Designing a minibinder for UPF0237 protein CD630_26270

The target is UPF0237 protein CD630_26270, or possibly one domain of it. The site is a surface of beta strands and adjoining loops, with hydrophobic side chains set among polar and charged ones. All structures and binding effects here are predictions rather than measurements, and they may be mistaken.

Target sequence: MKAILTVIGKDKPGIVAGISDELYKQNINIVDISQKILQDYFTMIMIVDLEKSLNSFEKTVEDLVERGKKLSVDVKIQREEIFNSMHNL

Starting binder, 65 residues: SSEREIDKLVLEHAKTLFRIVEELRREGKLDEEVIEAVKEILEVLISLVHNPRIKEFLREFKKQL

Folding the sequences together gives this model.
């Protein structure tokens, strides 16, 4: 199961280290990284693999968002999952 | 659905990116290197989005840079 993780905000030391540390602590593999610096702004898009994650997705979201707040960056994450037709009602 | 949630995440990221670009433009900091970096970010976002109307919006954003 893959997820898309986005990070954007003012650039500062430790953003990649902090986000990667949180992923490491939860045993989440990083599949791909696209990171750019736009003058004083940091932007990053990651594809991550949740298959061996130690925590629920909800816990992962909570921890990553909290870490982003400490780094003063916006962190969003969403699962990529097979479409489920049960919601057609 | 997860596809709609991914598209929403991509769209929110693109909206924030647009605000950053406009701020840099007002400050005279939107040089060619920054423009190329933004285009690369948009290419990644286009590859992730499922909704063709959102894809077209991102392509138009890229074109206007």
């Amino acid at each position: 199961m893959k997820a898309i993780l986005t990070v954007i905000g003012k650039d500062k030391p430790g953003i990649v280290a902090g986000i990667s540390d949180e992923l490491y602590k939860q045993n989440i593999n990083i599949v791909d990284i696209s990171q750019k610096i736009l003058q004083d702004y940091f932007t990053m898009i990651m594809i991550v693999d949740l298959e061996k994650s130690l925590n629920s997705f909800e816990k992962t979201v909570e921890d990553l968002v909290e870490r982003g707040k400490k780094l003063s960056v916006d962190v969003k994450i969403q699962r990529e999952e097979i479409f489920n037709s049960m919601h057609n009602l | 659905s997860s596809e709609r949630e991914i598209d929403k995440l991509v769209l929110e990221h693109a909206k924030t990116l647009f605000r950053i670009v406009e701020e840099l433009r007002r400050e005279g900091k939107l040089d060619e290197e920054v423009i190329e970096a933004v285009k690369e970010i948009l290419e990644v976002l286009i590859s992730l989005v499922h909704n063709p109307r959102i894809k077209e919006f991102l392509r138009e954003f890229k074109k206007q840079l």

The binder lays two helices against the site. From helix 1, Ile6, Leu9, His13, Thr16, Ile20 and Leu24 cover a stretch that includes target Ile4, Thr6, Ile8 and Tyr41. From helix 2, Val34, Val38, Ile41, Val44, Leu45 and Leu48 meet a stretch that includes target Leu38, Ile45 and Ile4, while binder Glu40 forms a salt bridge with target Lys36. Each step mutates the incumbent, meaning the best design so far, and every mutation is in the binder.

1. Problem: What happens when His13Asn, Thr16Phe and Ile20Val are made together in helix 1? Solution: Predicted binding is greatly reduced, and the starting design stays. All three original residues touch target Ile8, with His13 also reaching target Thr6 and Ile20 target Tyr41. The variant has no reliable placement on the target. Shrinking two side chains and enlarging the one between may spoil the fit around Ile8, but their effects cannot be separated.

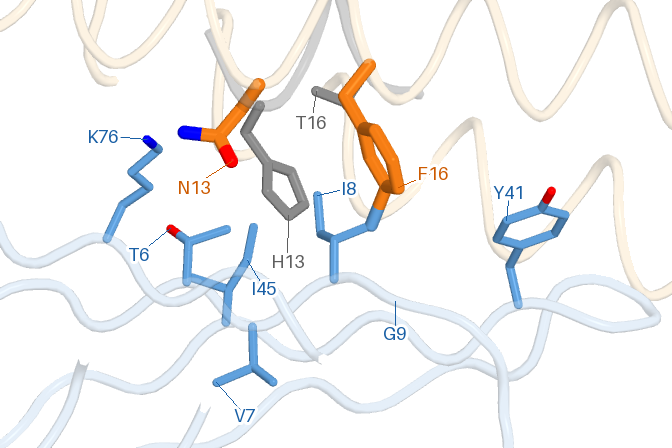
His13Asn and Thr16Phe near target Thr6, Ile8 and Tyr41, with old side chains gray, new ones orange and target residues blue. Dashes in these pictures mark polar contacts in a single prediction; some don't hold up in repeat predictions, and the text doesn't count them.

2. Problem: How does His13Leu in helix 1 fare alongside Val34His and Val44Tyr in helix 2? Solution: The combination is far inferior by the score and is dropped. In the incumbent, His13 meets target Thr6 and Ile8, Val34 meets target Leu38 and Gln39, and Val44 meets target Ile45. The new contacts are uncertain, though rings in place of two compact valines could crowd the interface.

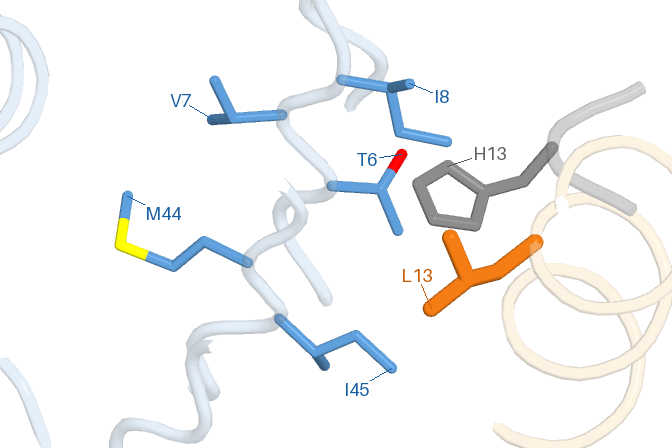
His13Leu beside target Thr6, Ile8 and Ile45.

3. Problem: What does Ile20Gly do on its own in helix 1? Solution: It is expected to hurt badly, so isoleucine stays. Ile20 rests against target Ile8 and Tyr41, whereas the variant cannot be positioned with confidence. Glycine removes the hydrophobic side chain and also tends to loosen helices, and either effect could explain the loss.

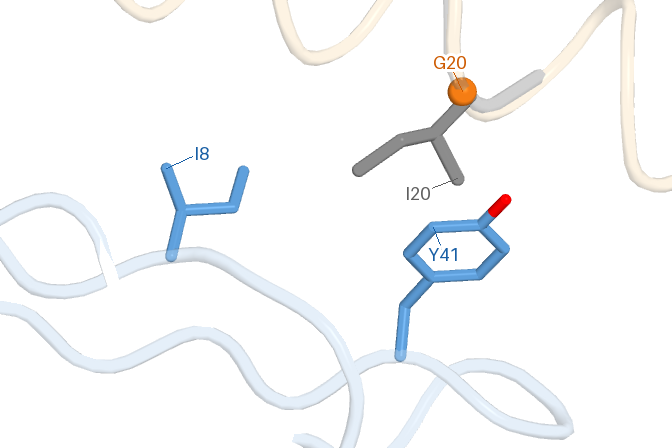
Ile20Gly, overlaid on the incumbent's pose, with target Ile8 and Tyr41.

4. Problem: Does Val38Arg in helix 2 help or hurt? Solution: The variant is much less likely to bind, by the model, and is set aside. Binder Val38 makes a nonpolar contact with target Leu38. No dependable arrangement emerges for arginine, whose long, charged side chain probably suits this hydrophobic spot poorly.

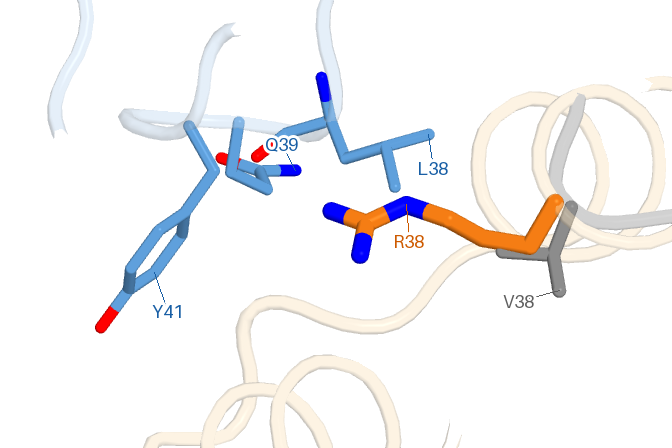
Val38Arg, overlaid on the incumbent's pose, near target Leu38, Gln39 and Tyr41.

5. Problem: What follows from His13Leu and Ile20Tyr in helix 1, plus Ile41Tyr in helix 2? Solution: Predicted binding is sharply reduced, and the incumbent holds. His13 and Ile20 flank target Ile8, while binder Ile41 nestles among target Lys36, Leu38 and Thr43. The variant's position is unresolved. The tyrosines may be too bulky for spaces that isoleucine fills, although no single mutation can be blamed.

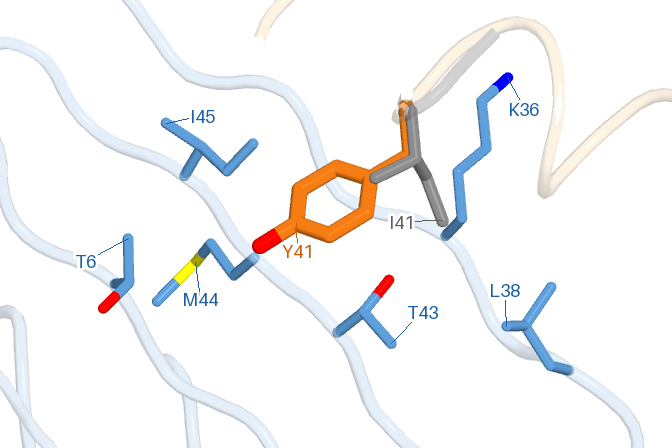
Ile41Tyr, overlaid on the incumbent's pose, among target Lys36, Leu38, Thr43 and Ile45.

6. Problem: What is the effect of Ile6Tyr, early in helix 1? Solution: It is expected to hurt, though less severely than the preceding mutations, and is not kept. Ile6 lies against target Ile4 and Gln78, and the tyrosine variant yields no trustworthy contacts. A branched aliphatic side chain seems to fit here better than a long ring with a polar tip.

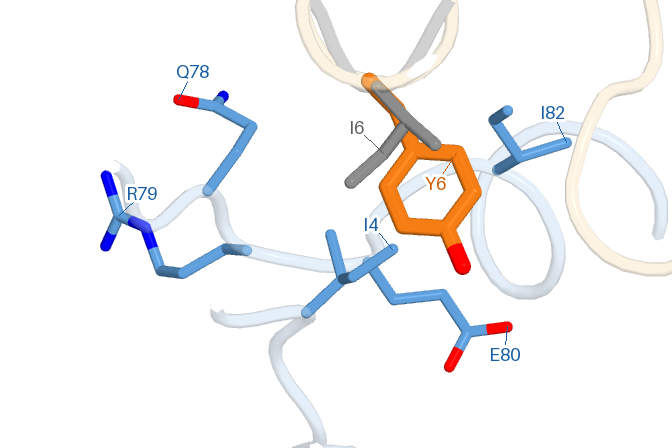
Ile6Tyr with target Ile4, Gln78 and Glu80.

7. Problem: How does the design respond to Leu24Phe, late in helix 1? Solution: It becomes far inferior by the score, so leucine remains. Leu24 touches target Leu38, Gln39 and Tyr41, but with phenylalanine the complex is poorly defined. Both side chains are hydrophobic, which suggests that size and shape matter here as well.

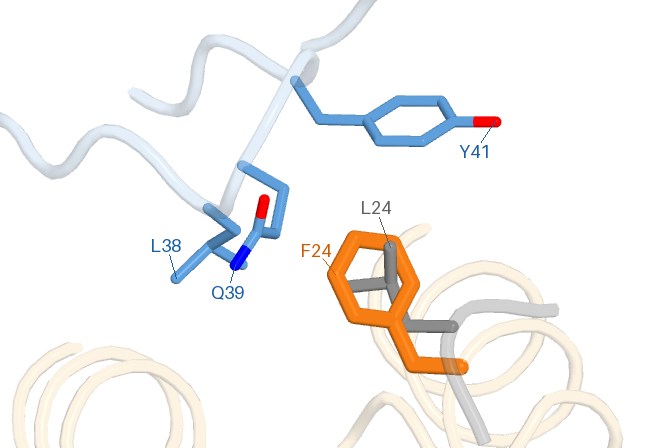
Leu24Phe, overlaid on the incumbent's pose, beside target Leu38, Gln39 and Tyr41.

8. Problem: What if helix 1 takes Glu5Ser, Ile6Glu and Leu24Tyr at once? Solution: Predicted binding is heavily reduced, and none is carried forward. Glu5 and Ile6 share target Gln78, Ile6 also covers target Ile4, and Leu24 lies by target Leu38. The variant has no convincing bound arrangement. A charge beside Ile4 and another ring at binder position 24 are both plausible causes.

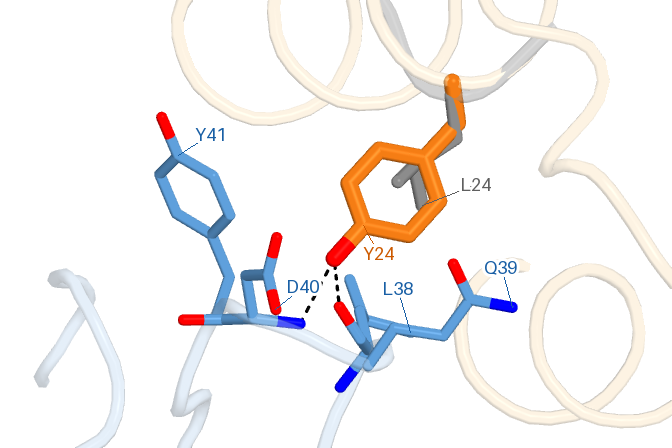
Leu24Tyr near target Leu38, Gln39, Asp40 and Tyr41.

9. Problem: Is Ala37Leu, in helix 2, a gain or a loss? Solution: By the model, this design is much less likely to bind, and it is discarded. Ala37 sits against target Lys36, while leucine's contacts cannot be established. Its forked, nonpolar bulk may be hard to accommodate beside that lysine.

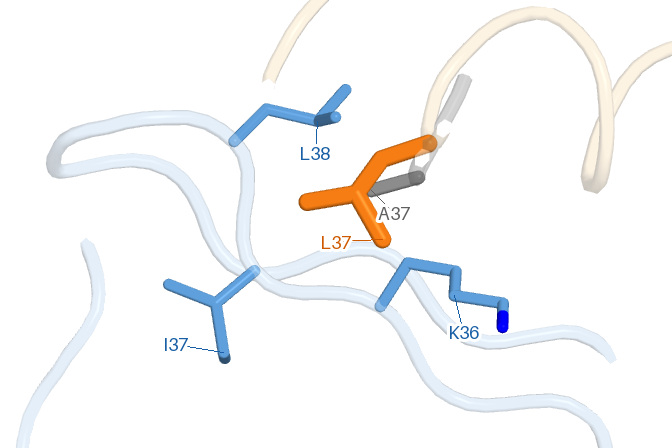
Ala37Leu next to target Lys36, Ile37 and Leu38.

10. Problem: What comes of His50Tyr, in a binder loop? Solution: Predicted binding is improved, and this variant becomes the incumbent. Histidine has no lasting contact with the target, whereas tyrosine forms a hydrogen bond with target Glu80. Binder Ser2 also comes to touch Glu80. Tyrosine's longer reach probably lets its hydroxyl find a partner at the edge of the site.

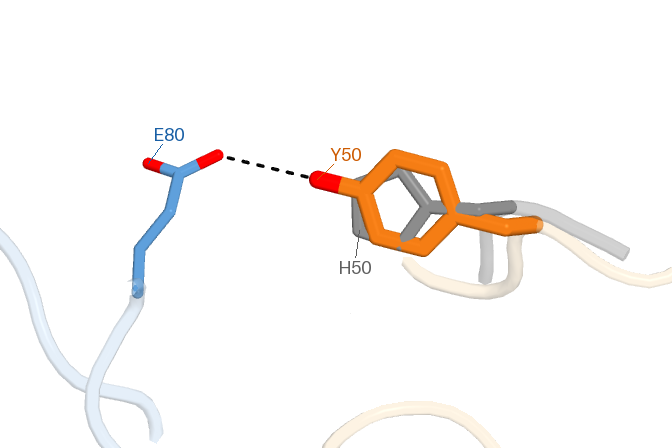
His50Tyr with target Glu80.

11. Problem: How does Leu9Phe in helix 1 compare with the new incumbent? Solution: It is far inferior by the score, so Leu9 is retained. The leucine fits among target Thr6, Lys76, Ile77 and Gln78, and the variant cannot be placed reliably. Such a well-surrounded position may leave too little room for a rigid ring.

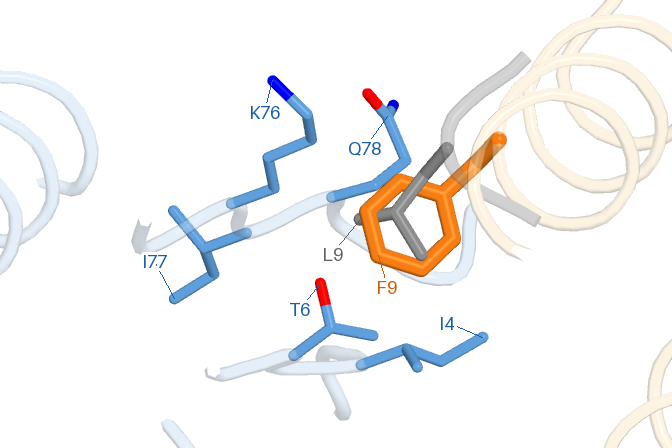
Leu9Phe among target Ile4, Thr6, Lys76, Ile77 and Gln78.

12. Problem: What do His13Phe and Glu23Pro in helix 1 do together with Val38Ala in helix 2? Solution: They are expected to hurt greatly, and the incumbent stands. Beforehand, His13 touches target Thr6, Ile8 and Ile45, Glu23 hydrogen-bonds to target Tyr41, and Val38 meets target Leu38. The contacts afterward are unclear. Proline could distort the helix and forfeit the hydrogen bond, and alanine offers less hydrophobic surface, but the result judges only the trio.

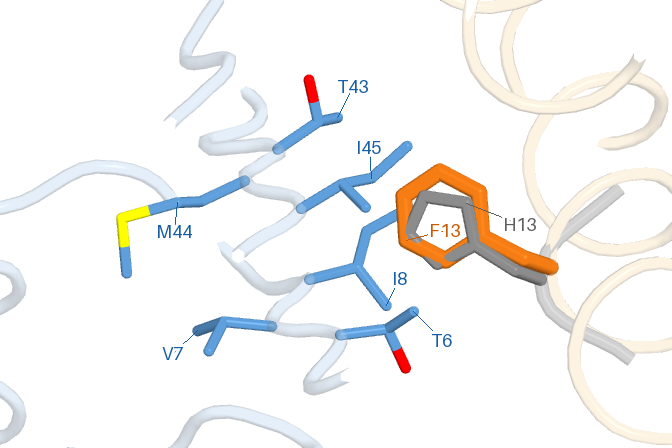
His13Phe facing target Thr6, Ile8, Thr43 and Ile45.

13. Problem: Does Ser1Trp, at the binder's amino terminus, make a difference? Solution: Predicted binding is strongly reduced, so serine stays. Ser1 only grazes target Phe83, yet the tryptophan variant has no well-defined position on the target. That faint contact does not explain so large a loss.

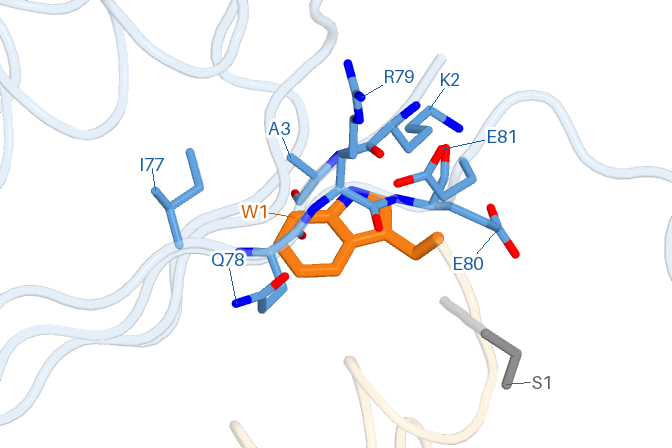
Ser1Trp, overlaid on the incumbent's pose, near target Gln78, Arg79, Glu80 and Glu81.

14. Problem: What results from Val34Thr in helix 2? Solution: The design is much more likely to bind, by the model, and takes over as incumbent. Valine touches target Leu38 and Gln39. Threonine keeps the Leu38 contact and hydrogen-bonds to Gln39, although binder Ser2 loses touch with target Glu80. Threonine has nearly valine's shape, with a hydroxyl replacing a methyl, so it plausibly satisfies a polar neighbor without disturbing the fit.

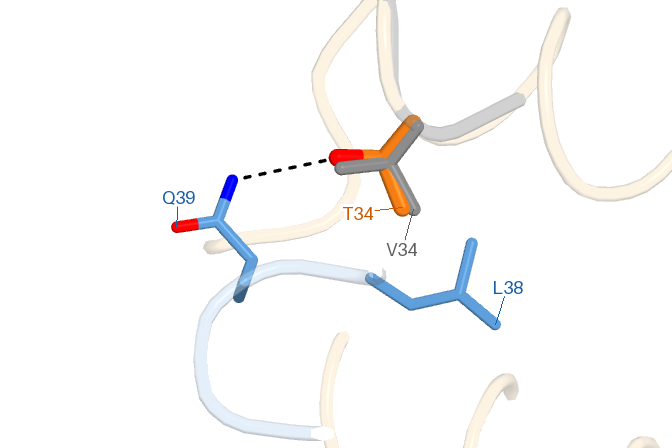
Val34Thr beside target Leu38 and Gln39.

15. Problem: How does Ile41Thr, farther along helix 2, turn out? Solution: It is inferior by the score and is not adopted. Ile41 presses against target Lys36, Leu38 and Thr43, whereas threonine merely brushes target Lys36, Thr43 and Ile45. Binder Ile6 gains a contact with target Glu80, apparently too little to compensate. Here threonine shortens the side chain without gaining a hydrogen bond to the target, probably leaving a gap.

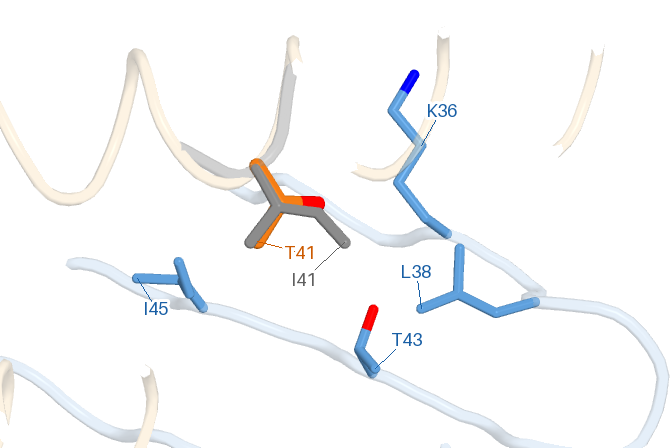
Ile41Thr among target Lys36, Leu38, Thr43 and Ile45.

16. Problem: What happens with His13Phe in helix 1, plus Ala37Asn and Val44Lys in helix 2? Solution: The set is expected to help, and all three enter the incumbent. Phe13 keeps histidine's contacts with target Thr6, Ile8 and Ile45, using a more hydrophobic ring. Asn37 still touches target Lys36 and adds a hydrogen bond to the backbone of target Ile37, which the leucine side chain of step 9 cannot offer. Lys44 stays against target Ile45 while forming a salt bridge with target Asp32. Binder Ile6 also picks up target Glu80. No mutation earns sole credit, but the loss in step 12 now seems more likely to stem from Phe13's companions there.

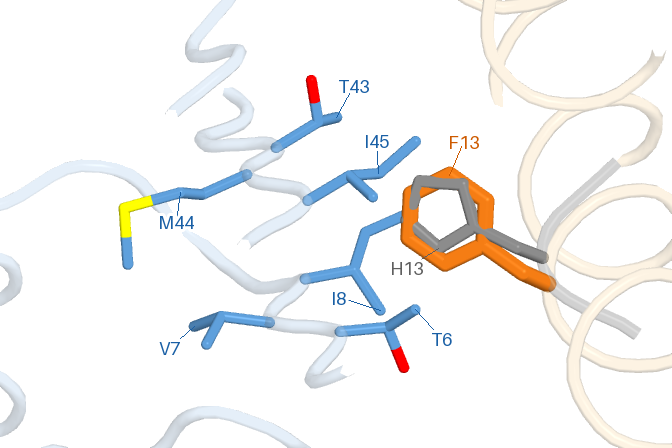
His13Phe with target Thr6, Ile8 and Ile45.

17. Problem: What does Lys29Ser do in the loop between helices 1 and 2? Solution: Predicted binding is reduced, and lysine is kept. Both residues touch target Gln39 and hydrogen-bond to it through their own backbone, so the contacts leave the difference unexplained.

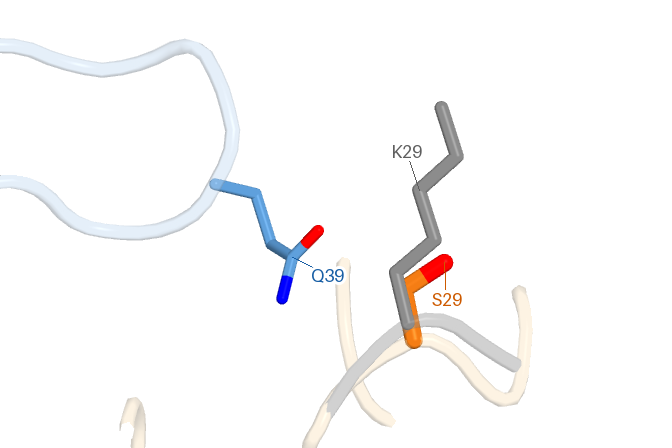
Lys29Ser next to target Gln39.

18. Problem: How does Leu17Ala in helix 1 fare? Solution: By the model, the variant is less likely to bind, so Leu17 remains. Leucine only skims target Leu38, and alanine makes no consistent target contact. Elsewhere, binder Phe13 gains target Thr43 and binder Ile20 gains target Leu38, while binder Leu24 and Lys29 stop resting against target Leu38 and Gln39, respectively. This reshuffling suggests that Leu17 supports neighbors that face the target.

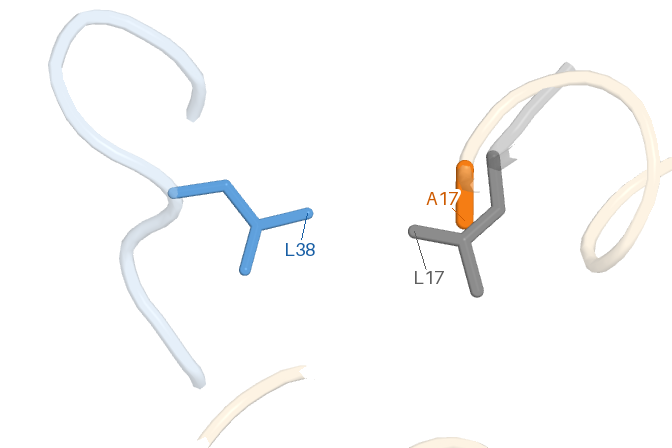
Leu17Ala near target Leu38.

19. Problem: What does the charge reversal Glu5Arg do in helix 1? Solution: Predicted binding is essentially unchanged, and the incumbent keeps Glu5. Either side chain touches target Gln78. Arginine adds a salt bridge with target Glu81 but also approaches the positive charge of target Arg79, so attraction and repulsion may cancel.

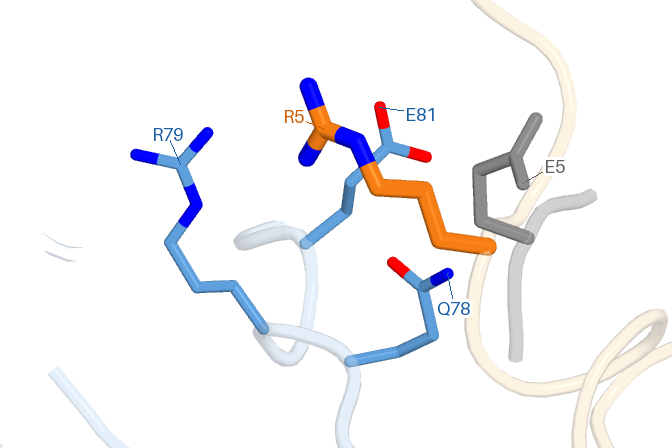
Glu5Arg with target Gln78, Arg79 and Glu81.

The best design overall comes from step 16 and carries His13Phe, Val34Thr, Ala37Asn, Val44Lys and His50Tyr. It is far superior to the start by the score, and its interface is predicted with confidence.

Final binder: SSEREIDKLVLEFAKTLFRIVEELRREGKLDEETIENVKEILEKLISLVYNPRIKEFLREFKKQL

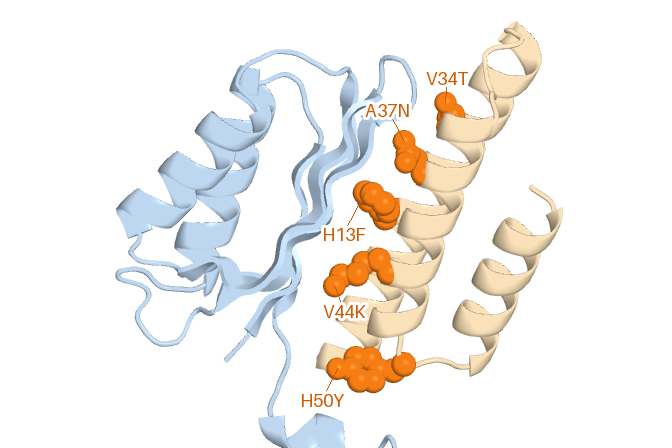
The whole final complex, with the target pale blue, the binder pale orange and side chains that differ from the start as orange spheres.

For this target, the predictions favor a closely fitted hydrophobic center. Binder Ile6, Leu9 and Leu48 cover target Ile4, and binder Phe13, Thr16 and Ile20 surround target Ile8. Binder Leu24, Val38 and Ile41 meet target Leu38, apparently supported by Leu17, and binder Leu45 lies against target Ile45.

Around that center, they favor polar side chains with a partner in reach. Binder Thr34 pairs with target Gln39, Asn37 with the backbone of target Ile37, Glu23 with target Tyr41, Glu40 with target Lys36, and Lys44 with target Asp32. Thr34 has the strongest individual support, while Phe13, Asn37 and Lys44 are supported only as a group. Tyr50 is favored when introduced, although its hydrogen bond to target Glu80 is not among the final design's contacts.

The predictions argue against aromatic rings at binder positions 6, 9 and 24, tryptophan at 1, leucine at 37 and arginine at 38, and against the smaller replacements tried at 17, 20, 29 and 41. The pattern they favor is to preserve the hydrophobic fit and add hydrogen bonds or salt bridges along its border.